Target, the bacterial response regulator protein VraR: MLINPNELPLKQAADRCQALLSSKKVLVCSKNRLTLTALCLCTPILQSLIGGATTEEEGIDLQLKFNPDLLITSEDLEKGYGIRLVERIKTHNPKITALIFLGRETTDVVHEAMDAGADGVMFMSSVGSGHGDFINALTTTNNGGVYYPKSVRAAATATIKQPPELIDPLSERESEVLRCIIQGMKNSEIAESLFLSSETIKSHVSTTIQKLGVRDRTQAAVFALTHGLVEVDI

Starting binder, an 80-residue minibinder: MLEKIEKMVLKAKNKEQLFAVLMALAELIERTQDNPEYSDIAEEARVSGVFLVYYSGYKVPVEVTKLVMQGNVEELKKLQ

Structure prediction before any mutation:
Amino acid sequence: MLINPNELPLKQAADRCQALLSSKKVLVCSKNRLTLTALCLCTPILQSLIGGATTEEEGIDLQLKFNPDLLITSEDLEKGYGIRLVERIKTHNPKITALIFLGRETTDVVHEAMDAGADGVMFMSSVGSGHGDFINALTTTNNGGVYYPKSVRAAATATIKQPPELIDPLSERESEVLRCIIQGMKNSEIAESLFLSSETIKSHVSTTIQKLGVRDRTQAAVFALTHGLVEVDI
Amino acid sequence: MLEKIEKMVLKAKNKEQLFAVLMALAELIERTQDNPEYSDIAEEARVSGVFLVYYSGYKVPVEVTKLVMQGNVEELKKLQ
Repeated sequence: MLINPNELPLKQAADRCQALLSSKKVLVCSKNRLTLTALCLCTPILQSLIGGATTEEEGIDLQLKFNPDLLITSEDLEKGYGIRLVERIKTHNPKITALIFLGRETTDVVHEAMDAGADGVMFMSSVGSGHGDFINALTTTNNGGVYYPKSVRAAATATIKQPPELIDPLSERESEVLRCIIQGMKNSEIAESLFLSSETIKSHVSTTIQKLGVRDRTQAAVFALTHGLVEVDI
Repeated sequence: MLEKIEKMVLKAKNKEQLFAVLMALAELIERTQDNPEYSDIAEEARVSGVFLVYYSGYKVPVEVTKLVMQGNVEELKKLQ
């Protein structure tokens, strides 16, 4: 479905993309040279671009040389694999934001992308329909949230991993915070929604990460979603 | 065909050249979208179109965008 003909939302999206990226170092990887070229030459991306690649090893080389703030990659690459690229880069640059465009929509590939550390996961079919997935992913992940839209969450929950027995179970507040993170909310939005301070939310996130034994906020959300620790809308 | 369109994107400097790129994308979509063997190519073309239309900084009418994503080459030619 194409975006509504009202041009004002589209212009605001482009202006926001520019603002979000103006201080970032952006690496773009894509299997298809046409898609890579289209992404790299968009003005908001081009002004912040450190490099573009079609292979996993070229992406690694660019990461090592430029230490980007944002990785945008397709699932598959001309040589190598975009999901593995995310995992490898996150190992050496854990603060990077990683956005993946998936061609496949199966539970297994969605779990793989999430487990690799993708902060945003989008289906190519949804992006290609003209939905605002890209700007929404940038907006959400810039504030520490994860961008897992409803279709991606539905694929992720079609098969649930074994629920864990936690030594220190999540409190109700911690579970509520996790549900909000999975829906893409930033701490200030969670604070407003739950009638708590942003500092209280930050504390709950930190404690939840520790209880789950995961690396960060994104991995906490992934763990909770894929193991059925919290209820989510599908 | 993909290589030709890529070269057109790299060279586009104005609205007329952008429209030529969008026409080429619509032709690619038209030829590929109804054949499951080529559905990935159609999706790549649509994603490319989205970025060129919504994030390039050029204003493209919603009607043009809609026709491109549908692969409706016949109706697009009427707008030239």

The site is a largely hydrophobic surface of VraR, including L34, T37, A38, L39, C42, M124, V127 and F134, with polar N32, R33 and T35 alongside. The starting binder meets it mainly through helices 1 and 3. All structures and binding effects described here are predicted rather than measured. Each step mutates the parent sequence, meaning the best design so far, and is compared with it.

## Step 1: positions 25 and 55

In L25→Y/Y55→F, binder L25 only grazes target L34, while Y55 rests on target C42 and F134. The pair is likely a setback. The variant has no reliable pose, so added bulk at 25 and the lost hydroxyl at 55 are both possible causes.

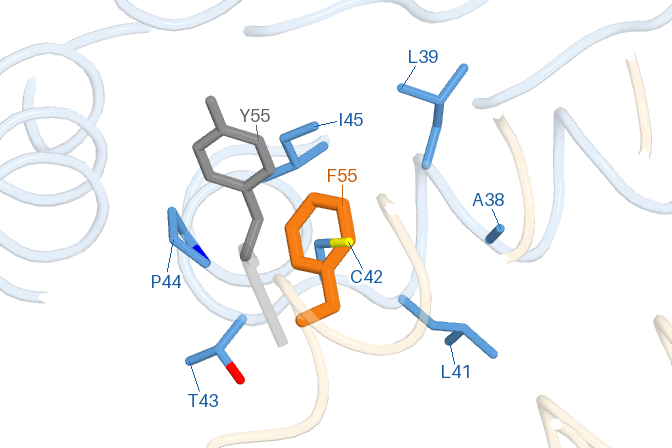
Y55→F laid onto the parent's pose near target C42 and P44, with the old side chain gray, the new one orange and target residues blue. Each close-up shows one of several predicted models, with close polar atoms joined by dashes; some don't hold up in repeat predictions, and the text doesn't count them.

## Step 2: positions 20 and 64

A20→E/V64→I changes two binder residues without steady target contacts. The variant is predicted to be a better binder and becomes the parent sequence. Neither new side chain engages the target, although binder L2 and E6 now pack on target L34. Any benefit is presumably indirect.

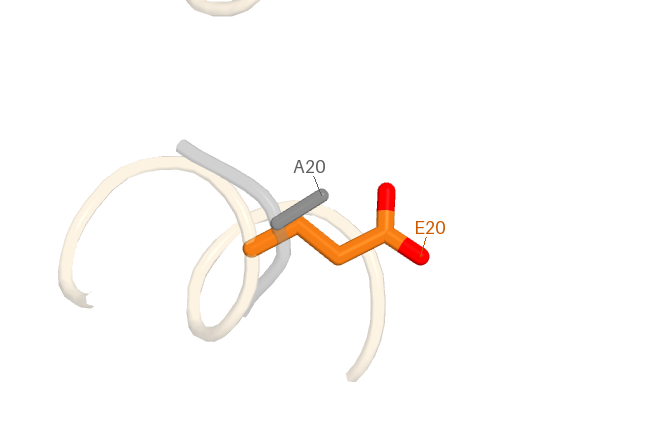
A20→E, with no target residue close enough to draw.

## Step 3: positions 9 and 47

V9→S/V47→I alters binder V9, which lies against target T37, and V47, which lies against target M124 and V127. Modelling suggests much poorer binding, with no dependable pose. Serine gives up nonpolar surface and isoleucine may crowd a snug fit, but their effects cannot be separated.

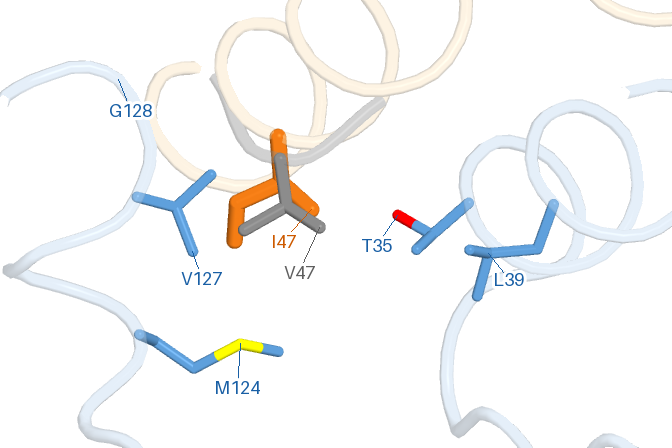
V47→I beside target M124 and V127.

## Step 4: positions 50 and 63

In V50→S/E63→F, binder V50 packs on target G128, and E63 has no steady contact. The variant's affinity is estimated to be lower than the parent's. S50 packs on target V127 and hydrogen-bonds to its backbone, F63 stays off the target, and binder L2 leaves target L34. The new hydrogen bond may not repay the cost of shedding water from serine.

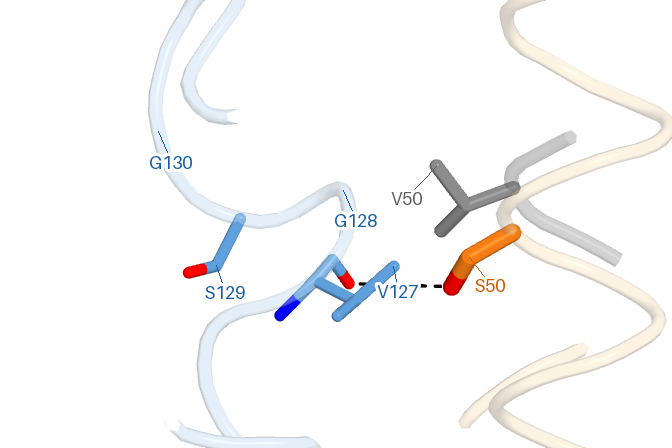
V50→S beside target V127 and G128.

## Step 5: positions 6 and 43

E6→R/E43→L replaces two binder glutamates. E6 forms a salt bridge with target R33, hydrogen-bonds to T37 and packs on L34, while E43 brushes target M124 and S125. The predicted effect is to reduce binding sharply, leaving the pose uncertain. Repulsion between the new arginine and target R33 is a plausible contributor.

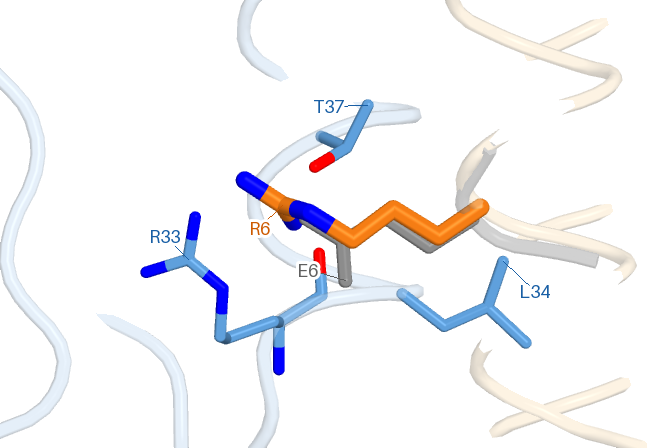
E6→R laid onto the parent's pose near target R33, L34 and T37.

## Step 6: positions 46 and 54

In R46→M/Y54→F, binder R46 skims target G128, while Y54 packs on target L10 and G130 and hydrogen-bonds to the G130 backbone. The variant's hold on the target is computed to be far weaker, and no credible pose emerges. Both mutations remove hydrogen-bonding groups, and either loss could matter.

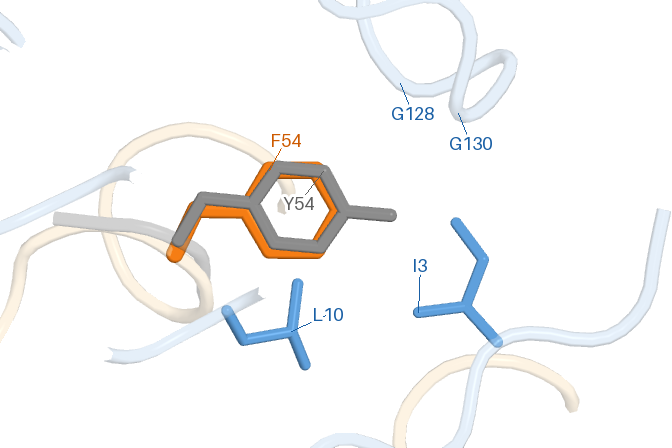
Y54→F near target L10 and G130.

## Step 7: positions 9 and 51

V9→A/F51→L shrinks binder V9, on target T37, and F51, which sits among target L39, C42, I45, F101 and F134. This is likely a major setback. The pose is unresolved, but smaller side chains would plausibly leave gaps, especially in the hydrophobic pocket around the ring.

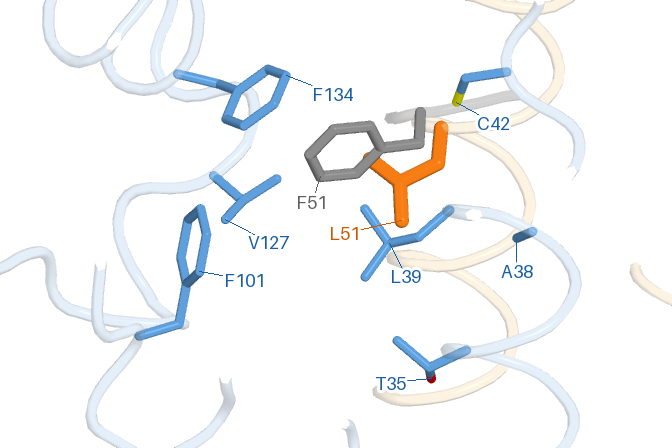
F51→L among target L39, C42, F101 and F134.

## Step 8: positions 55 and 62

In Y55→F/V62→I, binder Y55 contacts target A14, C17, C42, P44 and F134, while V62 just reaches target L10. The variant is predicted to be a worse binder and lacks a reliable pose. Both variants with F55 fare worse, hinting that the hydroxyl matters, although the parent shows no hydrogen bond from it to the target.

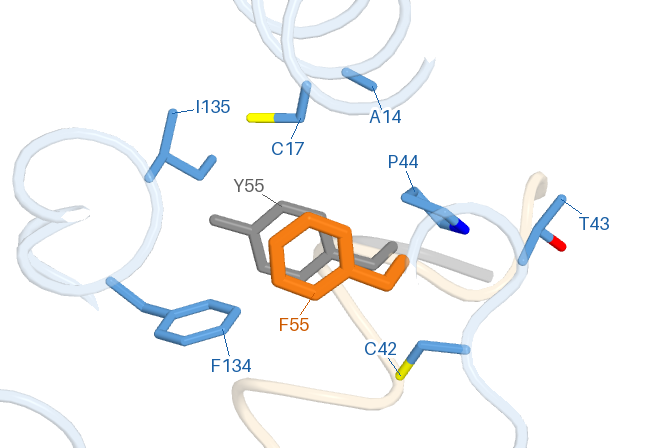
Y55→F among target C17, C42 and F134.

## Step 9: positions 17 and 24

Q17→E/A24→D adds negative charge to binder helix 2, at positions with no steady target contact. Modelling suggests poorer binding, with an uncertain pose. The contacts offer no explanation, though aspartate can destabilize a helix.

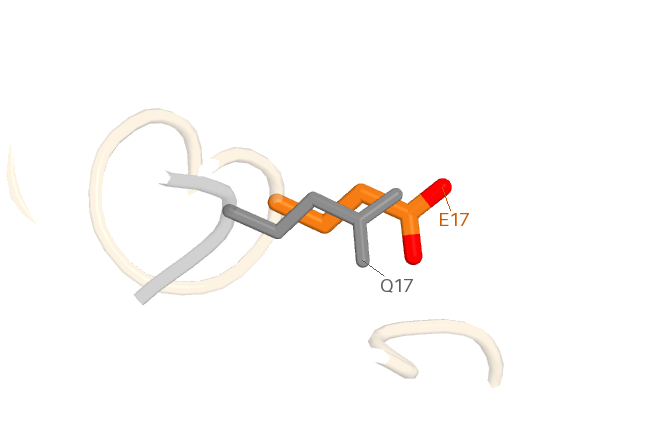
Q17→E, with no target residue within drawing range.

## Step 10: positions 5 and 43

In I5→T/E43→T, binder I5 packs on target L34, and E43 lightly touches target M124 and S125. Affinity is estimated to be close to the parent's, and the parent is kept. T5 still meets target L34 and T43 packs on M124, while binder Y55 trades target A14 and P44 for a hydrogen bond to the I135 backbone. Threonine apparently supplies enough packing at both positions.

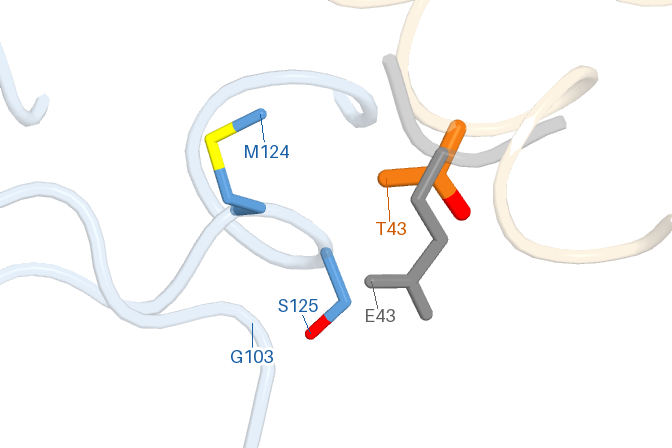
E43→T beside target M124 and S125.

## Step 11: positions 43 and 55

E43→Y/Y55→R changes binder E43, at the edge of target M124, and Y55, whose contacts include target C17, C42 and F134. The expected effect is to reduce binding, and no trustworthy pose is found. Arginine's charge probably suits these nonpolar neighbours poorly, though the bulk of Y43 may also contribute.

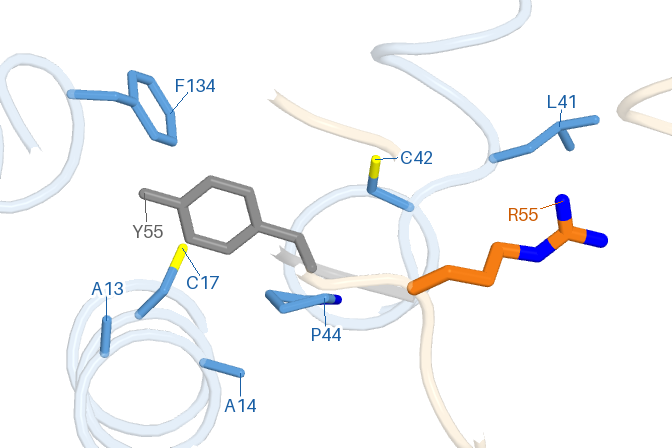
Y55→R laid onto the parent's pose near target C17, C42 and F134.

## Step 12: positions 9 and 63

In V9→K/E63→A, binder V9 rests on target T37, and E63 makes no lasting contact. The variant's association with the target is predicted to be much weaker, with no settled pose. Serine, alanine and lysine at 9 all accompany large losses, suggesting that valine's compact nonpolar shape matters in this arrangement, although none is tested alone.

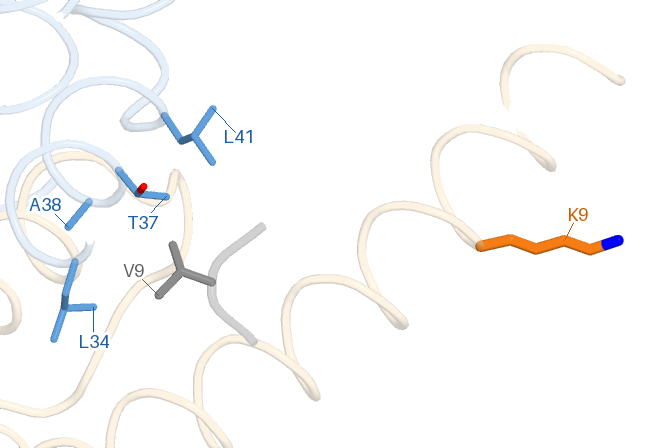
V9→K laid onto the parent's pose near target L34, T37 and L41.

## Step 13: positions 6 and 51

E6→L/F51→Y alters binder E6, the salt-bridge partner of target R33, and F51, in the pocket lined by target L39, C42 and F134. This is likely a severe setback, and the pose is doubtful. Leucine cannot pair with arginine, and tyrosine would put a hydroxyl among hydrophobic side chains, so either could be responsible.

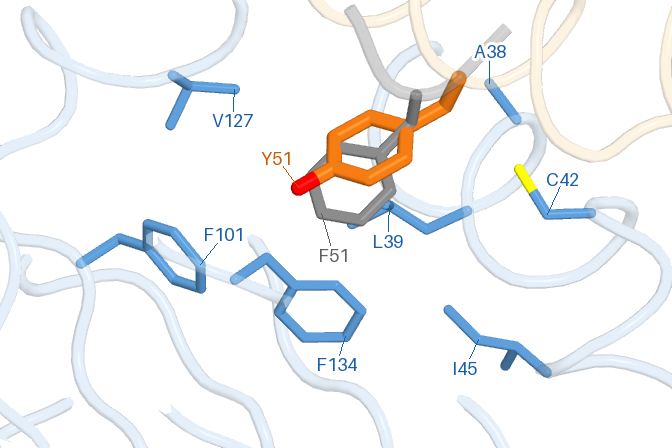
F51→Y among target L39, C42, I45 and F134.

## Step 14: positions 71 and 72

G71→M/N72→F changes two residues of binder helix 4 that have no steady target contact. The variant is predicted to be a far better binder and becomes the parent sequence. M71 packs on target L34, and F72 on target N32, L34 and T35.

The pose also shifts. Binder L2 and I5 leave target L34, and E6 stops packing on target R33. Binder F19 gains target L10, E43 packs on target M124, and R46 hydrogen-bonds to the M124 backbone. Covering target L34 with large hydrophobic side chains probably drives the gain, though credit belongs to the pair.

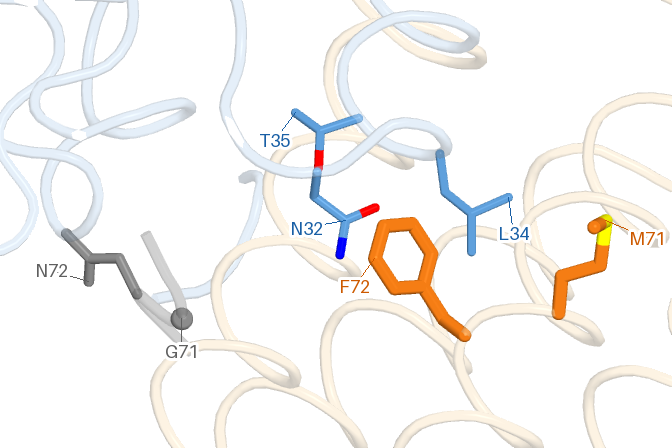
G71→M/N72→F near target N32, L34 and T35, with the earlier binder laid onto the variant's pose.

## Step 15: positions 72 and 75

In F72→M/E75→W, binder F72 covers target N32, L34 and T35, while E75 hydrogen-bonds to N32 and packs on L34. Modelling suggests poorer binding. M72 retains only target L34, and W75 packs on N32 without the hydrogen bond. Binder E44 now bonds to target N32, but this apparently does not offset the lost ring and carboxylate.

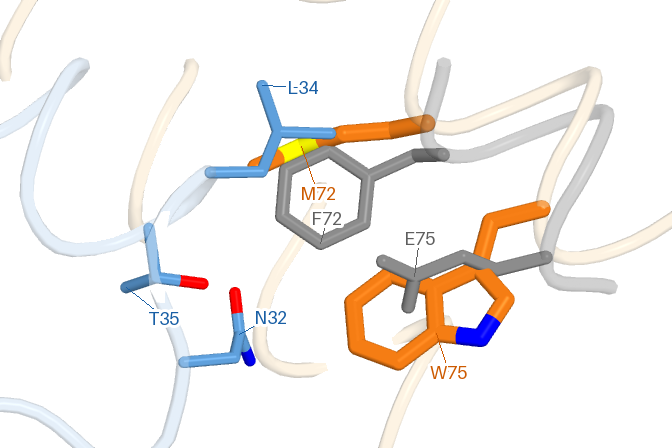
F72→M/E75→W beside target N32, L34 and T35.

## Step 16: positions 48 and 51

In S48→N/F51→L, binder S48 grazes target L34, T35 and A38, and F51 packs on target L39, C42, I45 and F134. Affinity is estimated to be far below the parent's, with no reliable pose. As in step 7, leucine may underfill the pocket, while asparagine could crowd its neighbours.

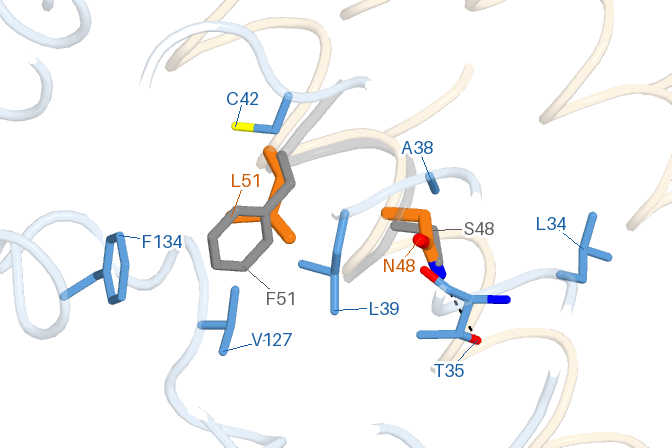
S48→N/F51→L near target T35, A38, L39 and F134.

## Step 17: positions 23 and 53

M23→E/V53→L alters binder M23, which packs on target L2, and V53, which barely reaches target L10. The predicted effect is to leave binding about as it was, so the parent stays. E23 loses the contact, L53 remains marginal, and gains and losses elsewhere seem to balance. The contact with target L2 appears dispensable.

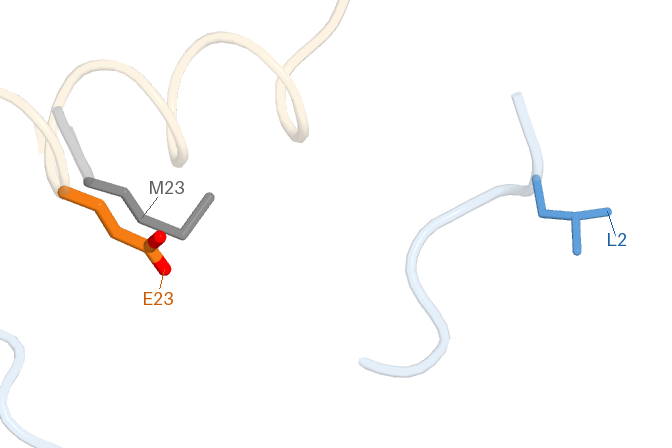
M23→E near target L2.

## Step 18: positions 54 and 68

In Y54→K/V68→L, binder Y54 packs on target I3, L10 and A13 and hydrogen-bonds to the L8 backbone, while V68 brushes target L34. Binding is computed to be about as strong as the parent's, and the parent is retained. K54 keeps target L10 and A13, hydrogen-bonds to the G128 backbone and forms a salt bridge with D133. L68 packs on target T37 and A38. These contacts may compensate for the lost ring.

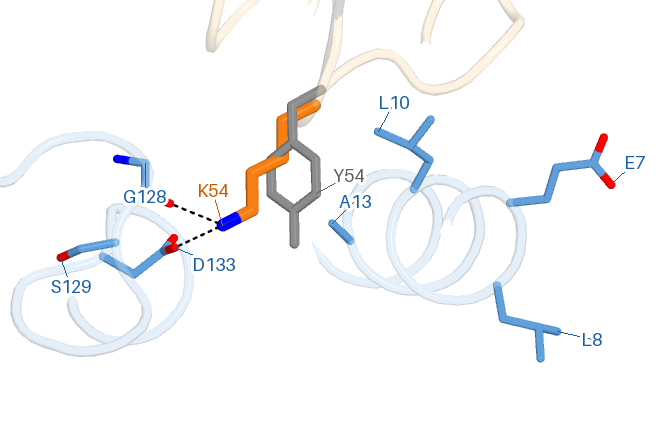
Y54→K among target L10, A13, G128 and D133.

## What the predictions favor

The best design comes from step 14 and carries A20→E/V64→I/G71→M/N72→F. It has a confidently modelled interface and is predicted to bind far better than the starting binder.

Final sequence: MLEKIEKMVLKAKNKEQLFEVLMALAELIERTQDNPEYSDIAEEARVSGVFLVYYSGYKVPVEITKLVMQMFVEELKKLQ

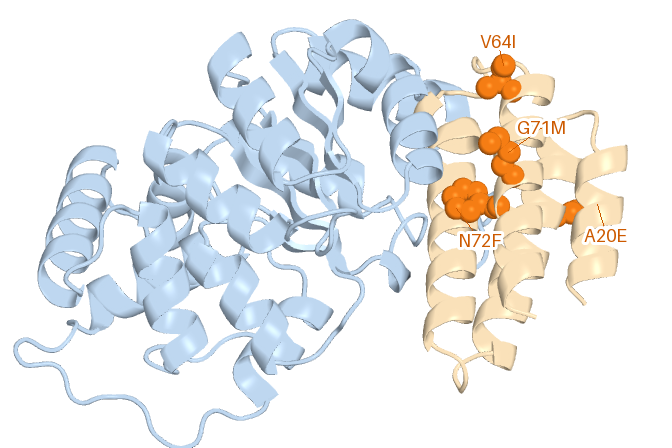
The final complex, with the target pale blue, the binder pale orange and side chains that differ from the start as orange spheres.

The predictions favor a hydrophobic core on binder helix 3: phenylalanine at 51 against target L39, C42, I45 and F134, tyrosine at 55 against target C17, F134 and I135, and valines at 47 and 50 against target V127. Binder position 54 seems to suit a side chain that both packs and hydrogen-bonds, as tyrosine and lysine do. On helix 4, they favor large hydrophobic residues at 71 and 72 over target L34, with glutamate at 75 bonding to target N32. Binder E44 and R46 add hydrogen bonds to target T35 and to the M124 and V127 backbone, respectively.

Changes to avoid include leucine or tyrosine at binder position 51, phenylalanine or arginine at 55, and replacing F72 and E75 together. Variants that replace binder E6 or V9 also fare badly, but all precede the pose shift, and helix 1 makes no steady contact in the final model. Because every step pairs two mutations, these single-position preferences remain inferences.